# Reading an antibody interface with a heavy metal transport protein

The target is a heavy metal transport/detoxification protein from Pseudomonadota: MEKTYKVEGMTCGGCAQSVEKAIKGIAPAATVKVDLENKQVTVTGVEDDTLVAQAVEGAGFDYEGLVSP

The starting binder is an antibody Fv: VH: QITLKESGPTLVKPTQTLTLTCSFSGFSPSISILNDGWIRQPPGKALEWLALIYLNDQKAHTTSLKTRLTISKDTSKNQVVLTMTNMDPVDTATYYCARKVLQRSPSGRGVYIWGQGTTVTVSS VL: ELVLTQPPSVSAAPGQKVTISCSGSSSDFASLDVSWYQQLPGTAPKLLIYDNNKRASGIPDRFSGSKSGTSATLGITGLQTGDEADYYCGTRDSSTRLRVFGGGTELTVL

Modelled complex:
Amino acid sequence: MEKTYKVEGMTCGGCAQSVEKAIKGIAPAATVKVDLENKQVTVTGVEDDTLVAQAVEGAGFDYEGLVSP
Amino acid sequence: QITLKESGPTLVKPTQTLTLTCSFSGFSPSISILNDGWIRQPPGKALEWLALIYLNDQKAHTTSLKTRLTISKDTSKNQVVLTMTNMDPVDTATYYCARKVLQRSPSGRGVYIWGQGTTVTVSS
Amino acid sequence: ELVLTQPPSVSAAPGQKVTISCSGSSSDFASLDVSWYQQLPGTAPKLLIYDNNKRASGIPDRFSGSKSGTSATLGITGLQTGDEADYYCGTRDSSTRLRVFGGGTELTVL
Repeated sequence: MEKTYKVEGMTCGGCAQSVEKAIKGIAPAATVKVDLENKQVTVTGVEDDTLVAQAVEGAGFDYEGLVSP
Repeated sequence: QITLKESGPTLVKPTQTLTLTCSFSGFSPSISILNDGWIRQPPGKALEWLALIYLNDQKAHTTSLKTRLTISKDTSKNQVVLTMTNMDPVDTATYYCARKVLQRSPSGRGVYIWGQGTTVTVSS
Repeated sequence: ELVLTQPPSVSAAPGQKVTISCSGSSSDFASLDVSWYQQLPGTAPKLLIYDNNKRASGIPDRFSGSKSGTSATLGITGLQTGDEADYYCGTRDSSTRLRVFGGGTELTVL
């Protein structure tokens, strides 16, 4: 249910907001936690990883895969 | 297996508009597409990303060329198109298209597949 | 605007090792992940290393990457004549959302 993804290019707090907005755009009830230091995004409420990948890329960042289930 | 092929004119005169097309062939049901882009390399010089286009149609362009570049998709032909206006001899380069793909699996990562490149000469 | 600086050339004998450095012009470089690419003459670039130190699929372990602060390094051991190529470091430029490449390093195996 909770999944953590590697996302490259998030260098500031505005980047975190952009990623959260993009993911909530595909799943409004999702929770999103951005860890800028470790370049990770933790998401609940989205089952299809490719939707997260497409949302992240559309926000202008690089989706680099699932860190761990 | 997905392959990419650049097509367009190989010789362009200064001030003309260059239109390059990236065609995709092959299929893999386990792969998702993330974005498409264009890169160039002048002879003997470094690689330069020019533009990207995402699935949601958002775009990015290199700052120095933003007013000259347009990137778009032609979904009816499964193609990505780059247009570059007001060509100059300094724009002589090999132009590559690239597609970022994702293997559908927990360990899948986004990677770019590159075309073989097309050389464009701008000469008066 | 981020600039990546590499030595223009390096050389070493077959069987030896070589390192190629990549340094960024901005303090943001320390927090960016670096990729390395090999470009053989007349071909598109090939990814060697991503995320600073991870080898791409099919890349032998004699290629390695590391990053410390403002500098990244590609290491190649057991040099072969087939390793003669141009090598580029690359990373993301936050201002454009595009990747930026270093100027490239020509490796000669003597």

The site spans a helix, strands and loops. On the target, the helix presents Thr50, Ala53, Gln54, Glu57 and Gly58, while the strands supply acidic Glu8, Asp62 and Glu64 alongside basic Lys6 and Lys39.

HC and LC mark the binder's heavy and light chains, each numbered sequentially rather than by an antibody convention. None of these binders has been made or tested, so all structures and binding effects are predictions. Each variant is built on, and compared with, the best design so far.

## HC L55H

What happens when histidine replaces a leucine in CDR-H2?

Result: The replacement is computed to be favorable and is carried forward. HC His55 rests against target Gln54 just as leucine does, while HC Leu102 and Arg104 lose contact with target Thr50. These contacts do not explain the gain.

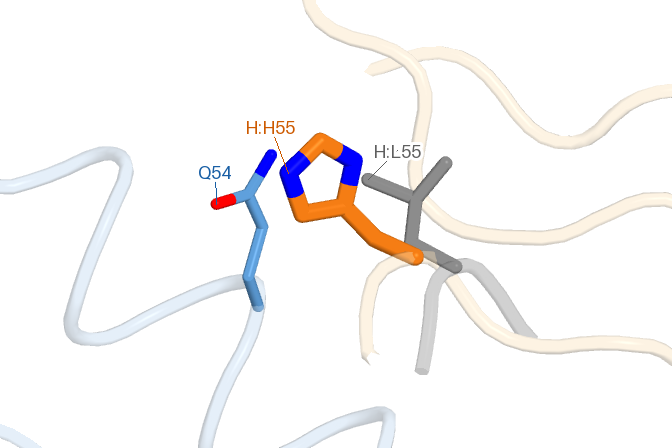
HC L55H, with the old side chain in gray, the new one in orange and target Gln54 in blue. Throughout, dashed lines are the polar contacts of just the one model drawn; the text follows the consensus of the predictions, so the two can differ.

## LC D33Y

How does tyrosine compare with aspartate in CDR-L1?

Result: Tyrosine is computed to be unfavorable. LC Asp33 forms a salt bridge with target Lys39, despite lying near the like-charged target Glu8. Tyrosine finds no lasting contact, suggesting that the bridge is worth more than relief from that repulsion.

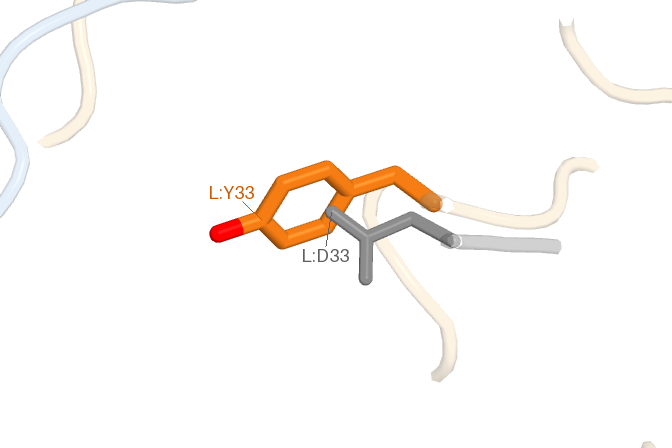
LC D33Y, with the old binder superimposed on the new pose.

## HC K100H

What does histidine do in place of this CDR-H3 lysine?

Result: This variant is computed to be strongly unfavorable. HC Lys100 bridges to target Glu57 and Asp62, whereas histidine only grazes Glu57. Shorter and mostly uncharged at neutral pH, it is probably a poor partner for these acids.

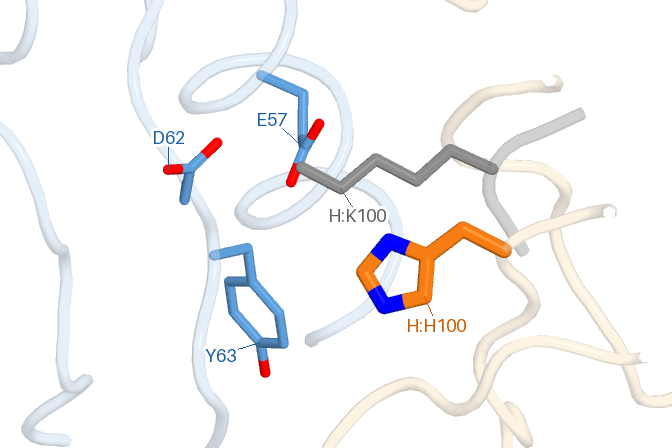
HC K100H with target Glu57, Asp62 and Tyr63.

## HC P106W

Does exchanging a CDR-H3 proline for tryptophan matter?

Result: The exchange is computed to be roughly neutral and is not kept. HC Pro106 only brushes target Leu66, and tryptophan has no consistent partner. Contacts shift elsewhere, but this side chain appears peripheral.

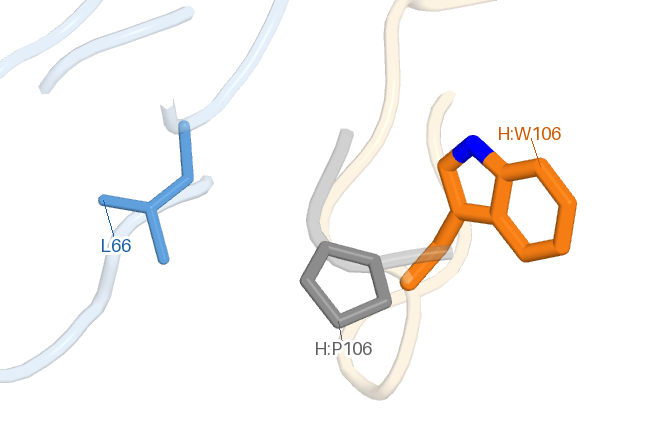
HC P106W with target Leu66.

## LC R92K

How do two positive side chains compare in CDR-L3?

Result: Lysine is computed to be about equivalent, so arginine stays. LC Arg92 hydrogen-bonds to the target backbone at Gly9 and Gly60. Lysine keeps only the Gly60 bond but adds a salt bridge to target Asp62, plausibly an even trade.

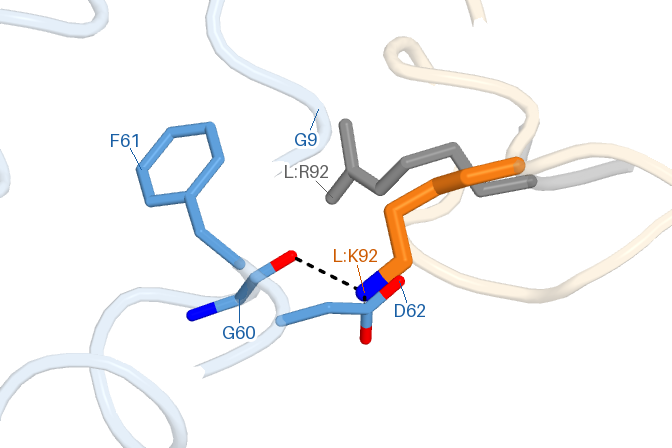
LC R92K with target Gly9, Gly60, Phe61 and Asp62.

## HC L102Y

What follows when a CDR-H3 leucine becomes tyrosine?

Result: The effect is computed to be unfavorable. HC Leu102 lies against target Tyr63, and tyrosine extends that contact to Asp49 and Thr50. However, HC Tyr54 loses target Gly58 and LC Arg92 loses target Phe61, so accommodating the ring may disturb the fit elsewhere.

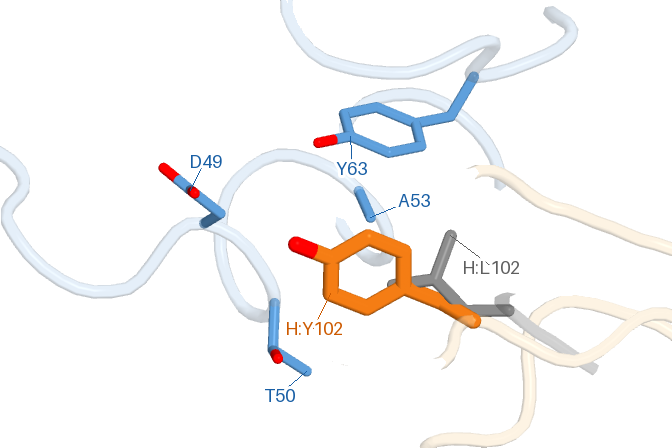
HC L102Y with target Asp49, Thr50, Ala53 and Tyr63.

## HC S32Y

How does tyrosine fare in place of a CDR-H1 serine?

Result: It is computed to be unfavorable. Tyrosine settles against target Thr50, which HC Ser32 hardly reaches. As in the previous variant, HC Tyr54 and LC Arg92 lose packing contacts, which may outweigh the local gain.

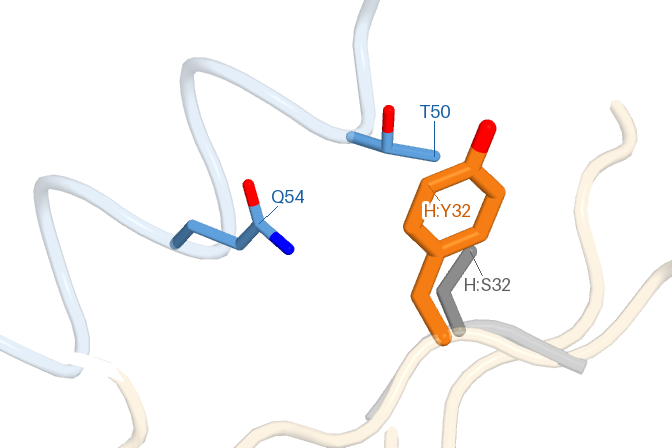
HC S32Y with target Thr50 and Gln54.

## HC N35K

What does a positive charge do at this CDR-H1 position?

Result: Lysine is computed to be favorable and joins HC His55 in the best design so far. HC Asn35 only skims target Glu57, while lysine forms salt bridges with both Glu57 and Asp62. Its reach and charge likely suit this acidic patch. HC His55, Asn56 and Gln58 also gain hydrogen bonds to the target backbone.

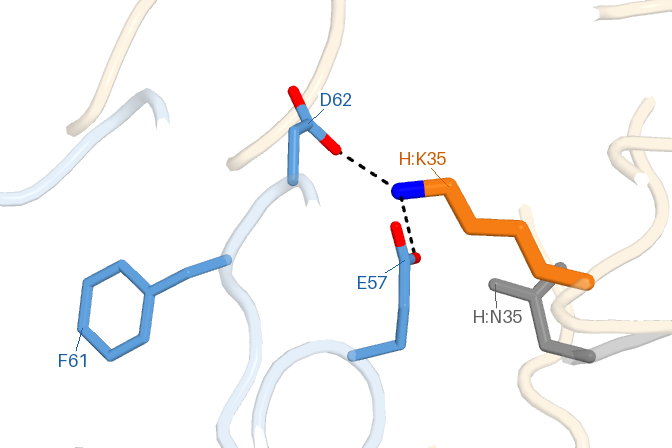
HC N35K with target Glu57, Phe61 and Asp62.

## LC R92H

What changes with histidine in place of LC Arg92?

Result: The replacement is computed to be unfavorable. Histidine retains the hydrogen bond to the target's Gly60 backbone but lacks the salt bridge that arginine now makes with target Asp62. Since lysine is tolerated here, a long, positive side chain seems to be what counts.

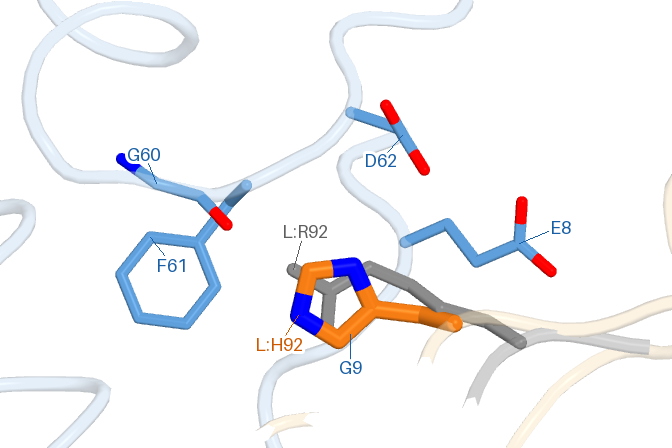
LC R92H with target Glu8, Gly9, Gly60, Phe61 and Asp62.

## HC S107P

How does CDR-H3 respond when a serine becomes proline?

Result: Little change is computed, and serine stays. HC Ser107 shares a backbone hydrogen bond with target Leu66, while proline merely brushes target Asp49. New contacts from HC Ser32 and Arg104 to the target helix may compensate.

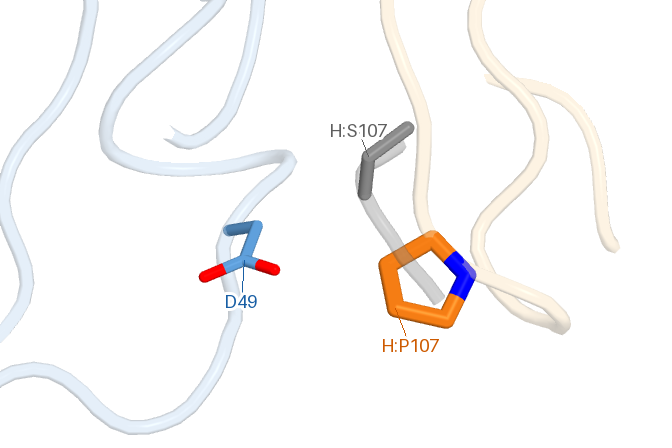
HC S107P with target Asp49, the old binder superimposed on the new pose.

## LC D33N

What if LC Asp33 keeps its shape but loses its charge?

Result: Asparagine is computed to be strongly unfavorable. It hydrogen-bonds to target Glu8 but gives up aspartate's salt bridges, here to both target Lys6 and Lys39. Several HC hydrogen bonds disappear too. Together with the tyrosine variant, this suggests that the position needs its negative charge.

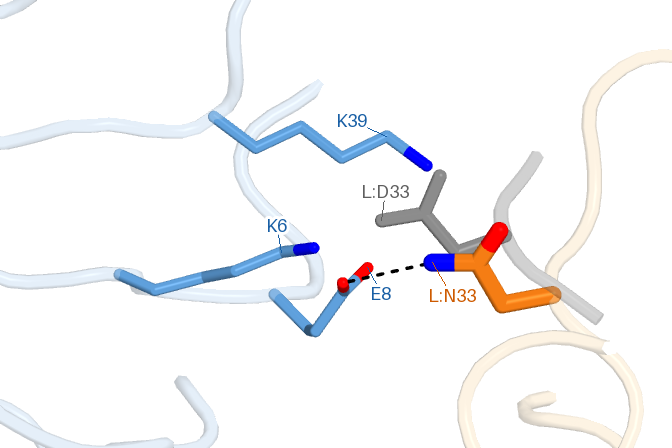
LC D33N with target Lys6, Glu8 and Lys39.

## LC S94N

Does asparagine differ from serine at this CDR-L3 position?

Result: The variant is computed to be essentially neutral and is set aside. LC Ser94 lightly touches target Gly9 and Thr11. Asparagine sits more fully against Thr11 and LC Asp51 gains a salt bridge to target Lys6, apparently to little effect.

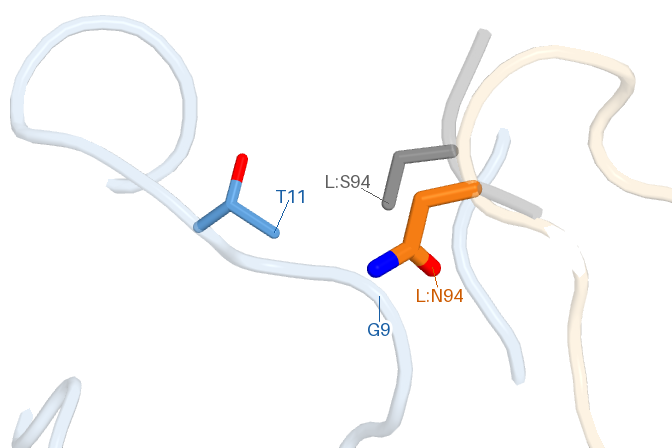
LC S94N with target Gly9 and Thr11.

## HC G110A

What comes of adding a methyl group to a CDR-H3 glycine?

Result: Alanine is computed to be favorable and is carried forward. HC Gly110 makes only glancing contact with target Tyr63 and Glu64, whereas alanine forms a backbone-to-backbone hydrogen bond with Glu64. The methyl cannot make that bond itself, but it may restrict the loop to a suitable shape.

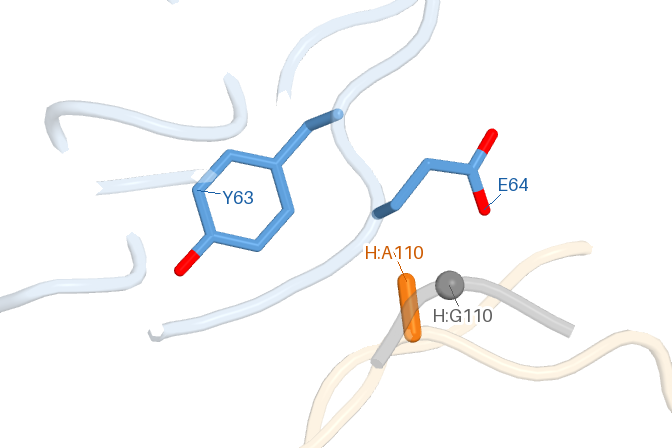
HC G110A with target Tyr63 and Glu64.

## HC N56E

How does glutamate compare with asparagine in CDR-H2?

Result: The change is computed to be unfavorable. HC Asn56 hydrogen-bonds to the backbone of target Gly58. Glutamate, whose charged side chain has no hydrogen to donate, only grazes target Gln54 and Gly58. Neighboring HC His55 also loses its hold on Gln54.

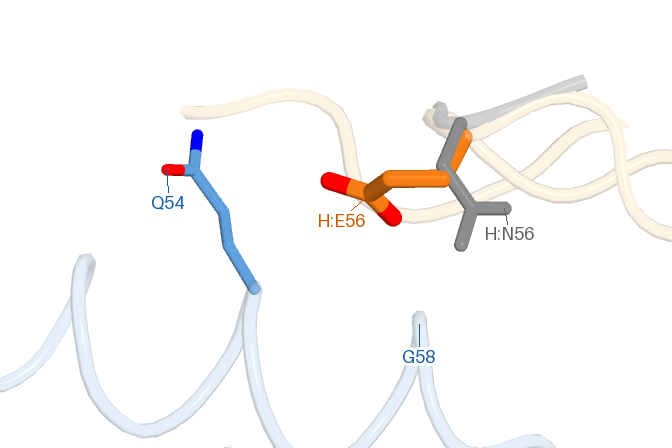
HC N56E with target Gln54 and Gly58.

## HC L34Y

What happens when an aromatic ring replaces this CDR-H1 leucine?

Result: The outcome is computed to be strongly unfavorable. HC Leu34 nestles against target Ala53, Gln54 and Glu57, and tyrosine retains only Ala53. HC Ser32 loses its helix contacts as well, suggesting that the ring fits this surface poorly.

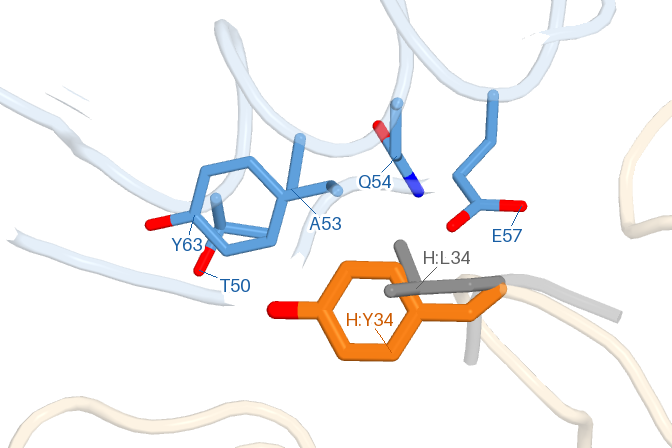
HC L34Y with target Thr50, Ala53, Gln54, Glu57 and Tyr63.

## HC K35G

What is the effect of glycine at HC position 35?

Result: Glycine is computed to be strongly unfavorable. The salt bridges to target Glu57 and Asp62 vanish, and the position keeps no stable contact. Lysine thus ranks above both asparagine and glycine, probably because it alone pairs with those acids.

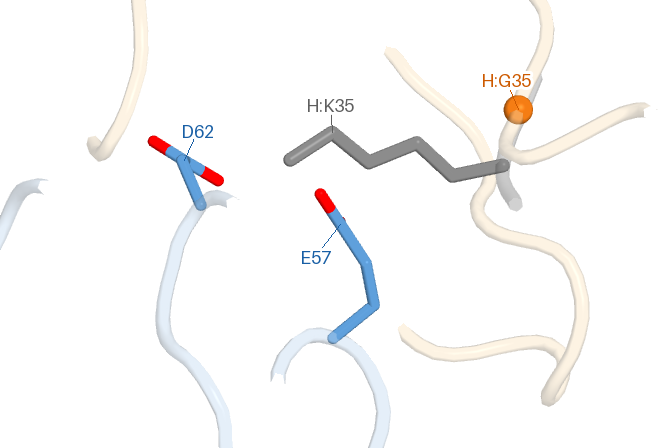
HC K35G with target Glu57 and Asp62.

## HC N56R

How does arginine fare in place of HC Asn56?

Result: It is computed to be unfavorable. Arginine still touches target Gly58 but loses the backbone hydrogen bond, and HC His55 again parts from target Gln54. With both charges disfavored, asparagine's compact hydrogen-bonding geometry is the likely advantage.

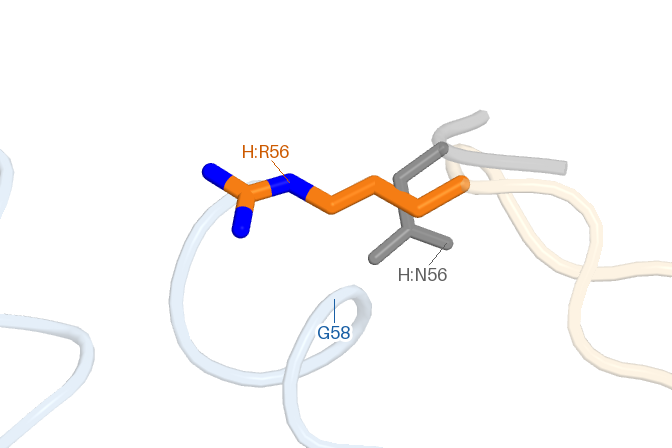
HC N56R with target Gly58.

## HC Q58R

What does arginine do in place of a CDR-H2 glutamine?

Result: The effect is computed to be about neutral, and glutamine remains. Both residues hydrogen-bond to the backbone of target Gly58, and arginine's extra contact with target Gly60 seems to add little.

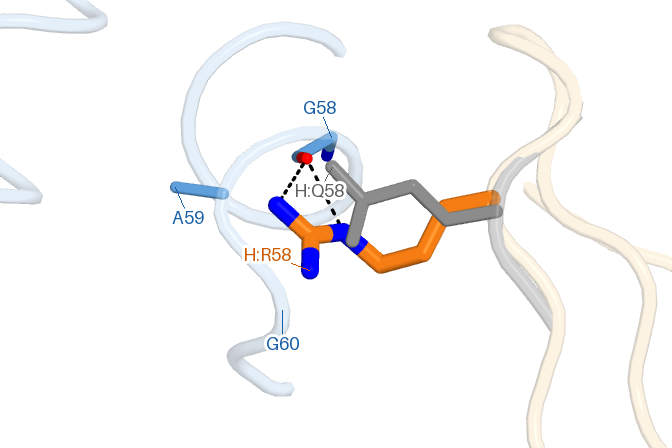
HC Q58R with target Gly58, Ala59 and Gly60.

## The overall best design

The top-ranked variant carries HC L55H + N35K + G110A and is computed to be far more favorable than the start: VH: QITLKESGPTLVKPTQTLTLTCSFSGFSPSISILKDGWIRQPPGKALEWLALIYHNDQKAHTTSLKTRLTISKDTSKNQVVLTMTNMDPVDTATYYCARKVLQRSPSGRAVYIWGQGTTVTVSS VL: ELVLTQPPSVSAAPGQKVTISCSGSSSDFASLDVSWYQQLPGTAPKLLIYDNNKRASGIPDRFSGSKSGTSATLGITGLQTGDEADYYCGTRDSSTRLRVFGGGTELTVL

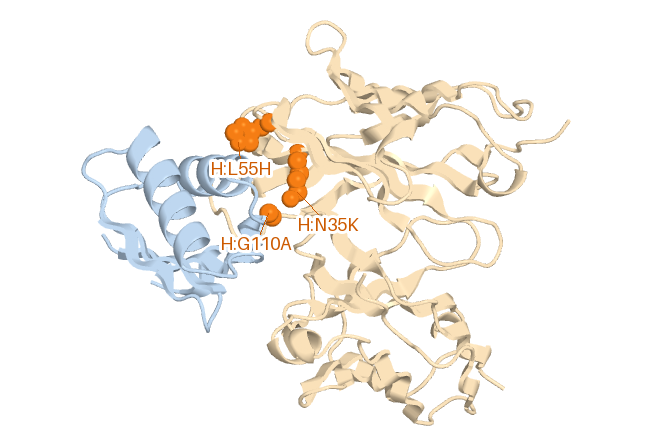
The final complex, with the target in pale blue, the binder in pale orange and side chains that differ from the start as orange spheres.

## What this target wants from a binder

The predictions favor matched charges. Long, positive side chains at HC 35, HC 100 and LC 92 meet the target's acidic patch of Glu57, Asp62 and Glu64, while aspartate at LC 33 pairs with target Lys6 and Lys39.

Around the target helix, they favor leucine at HC 34 and HC 102, a small serine at HC 32, histidine at HC 55 and a hydrogen-bonding asparagine at HC 56. Alanine at HC 110 is preferred where the binder's backbone meets the target strand.

The changes to avoid, by these predictions, are neutralizing those key charges, placing a longer, charged residue at HC 56, and putting bulky tyrosine at HC 32, 34 or 102, even where it adds local contacts.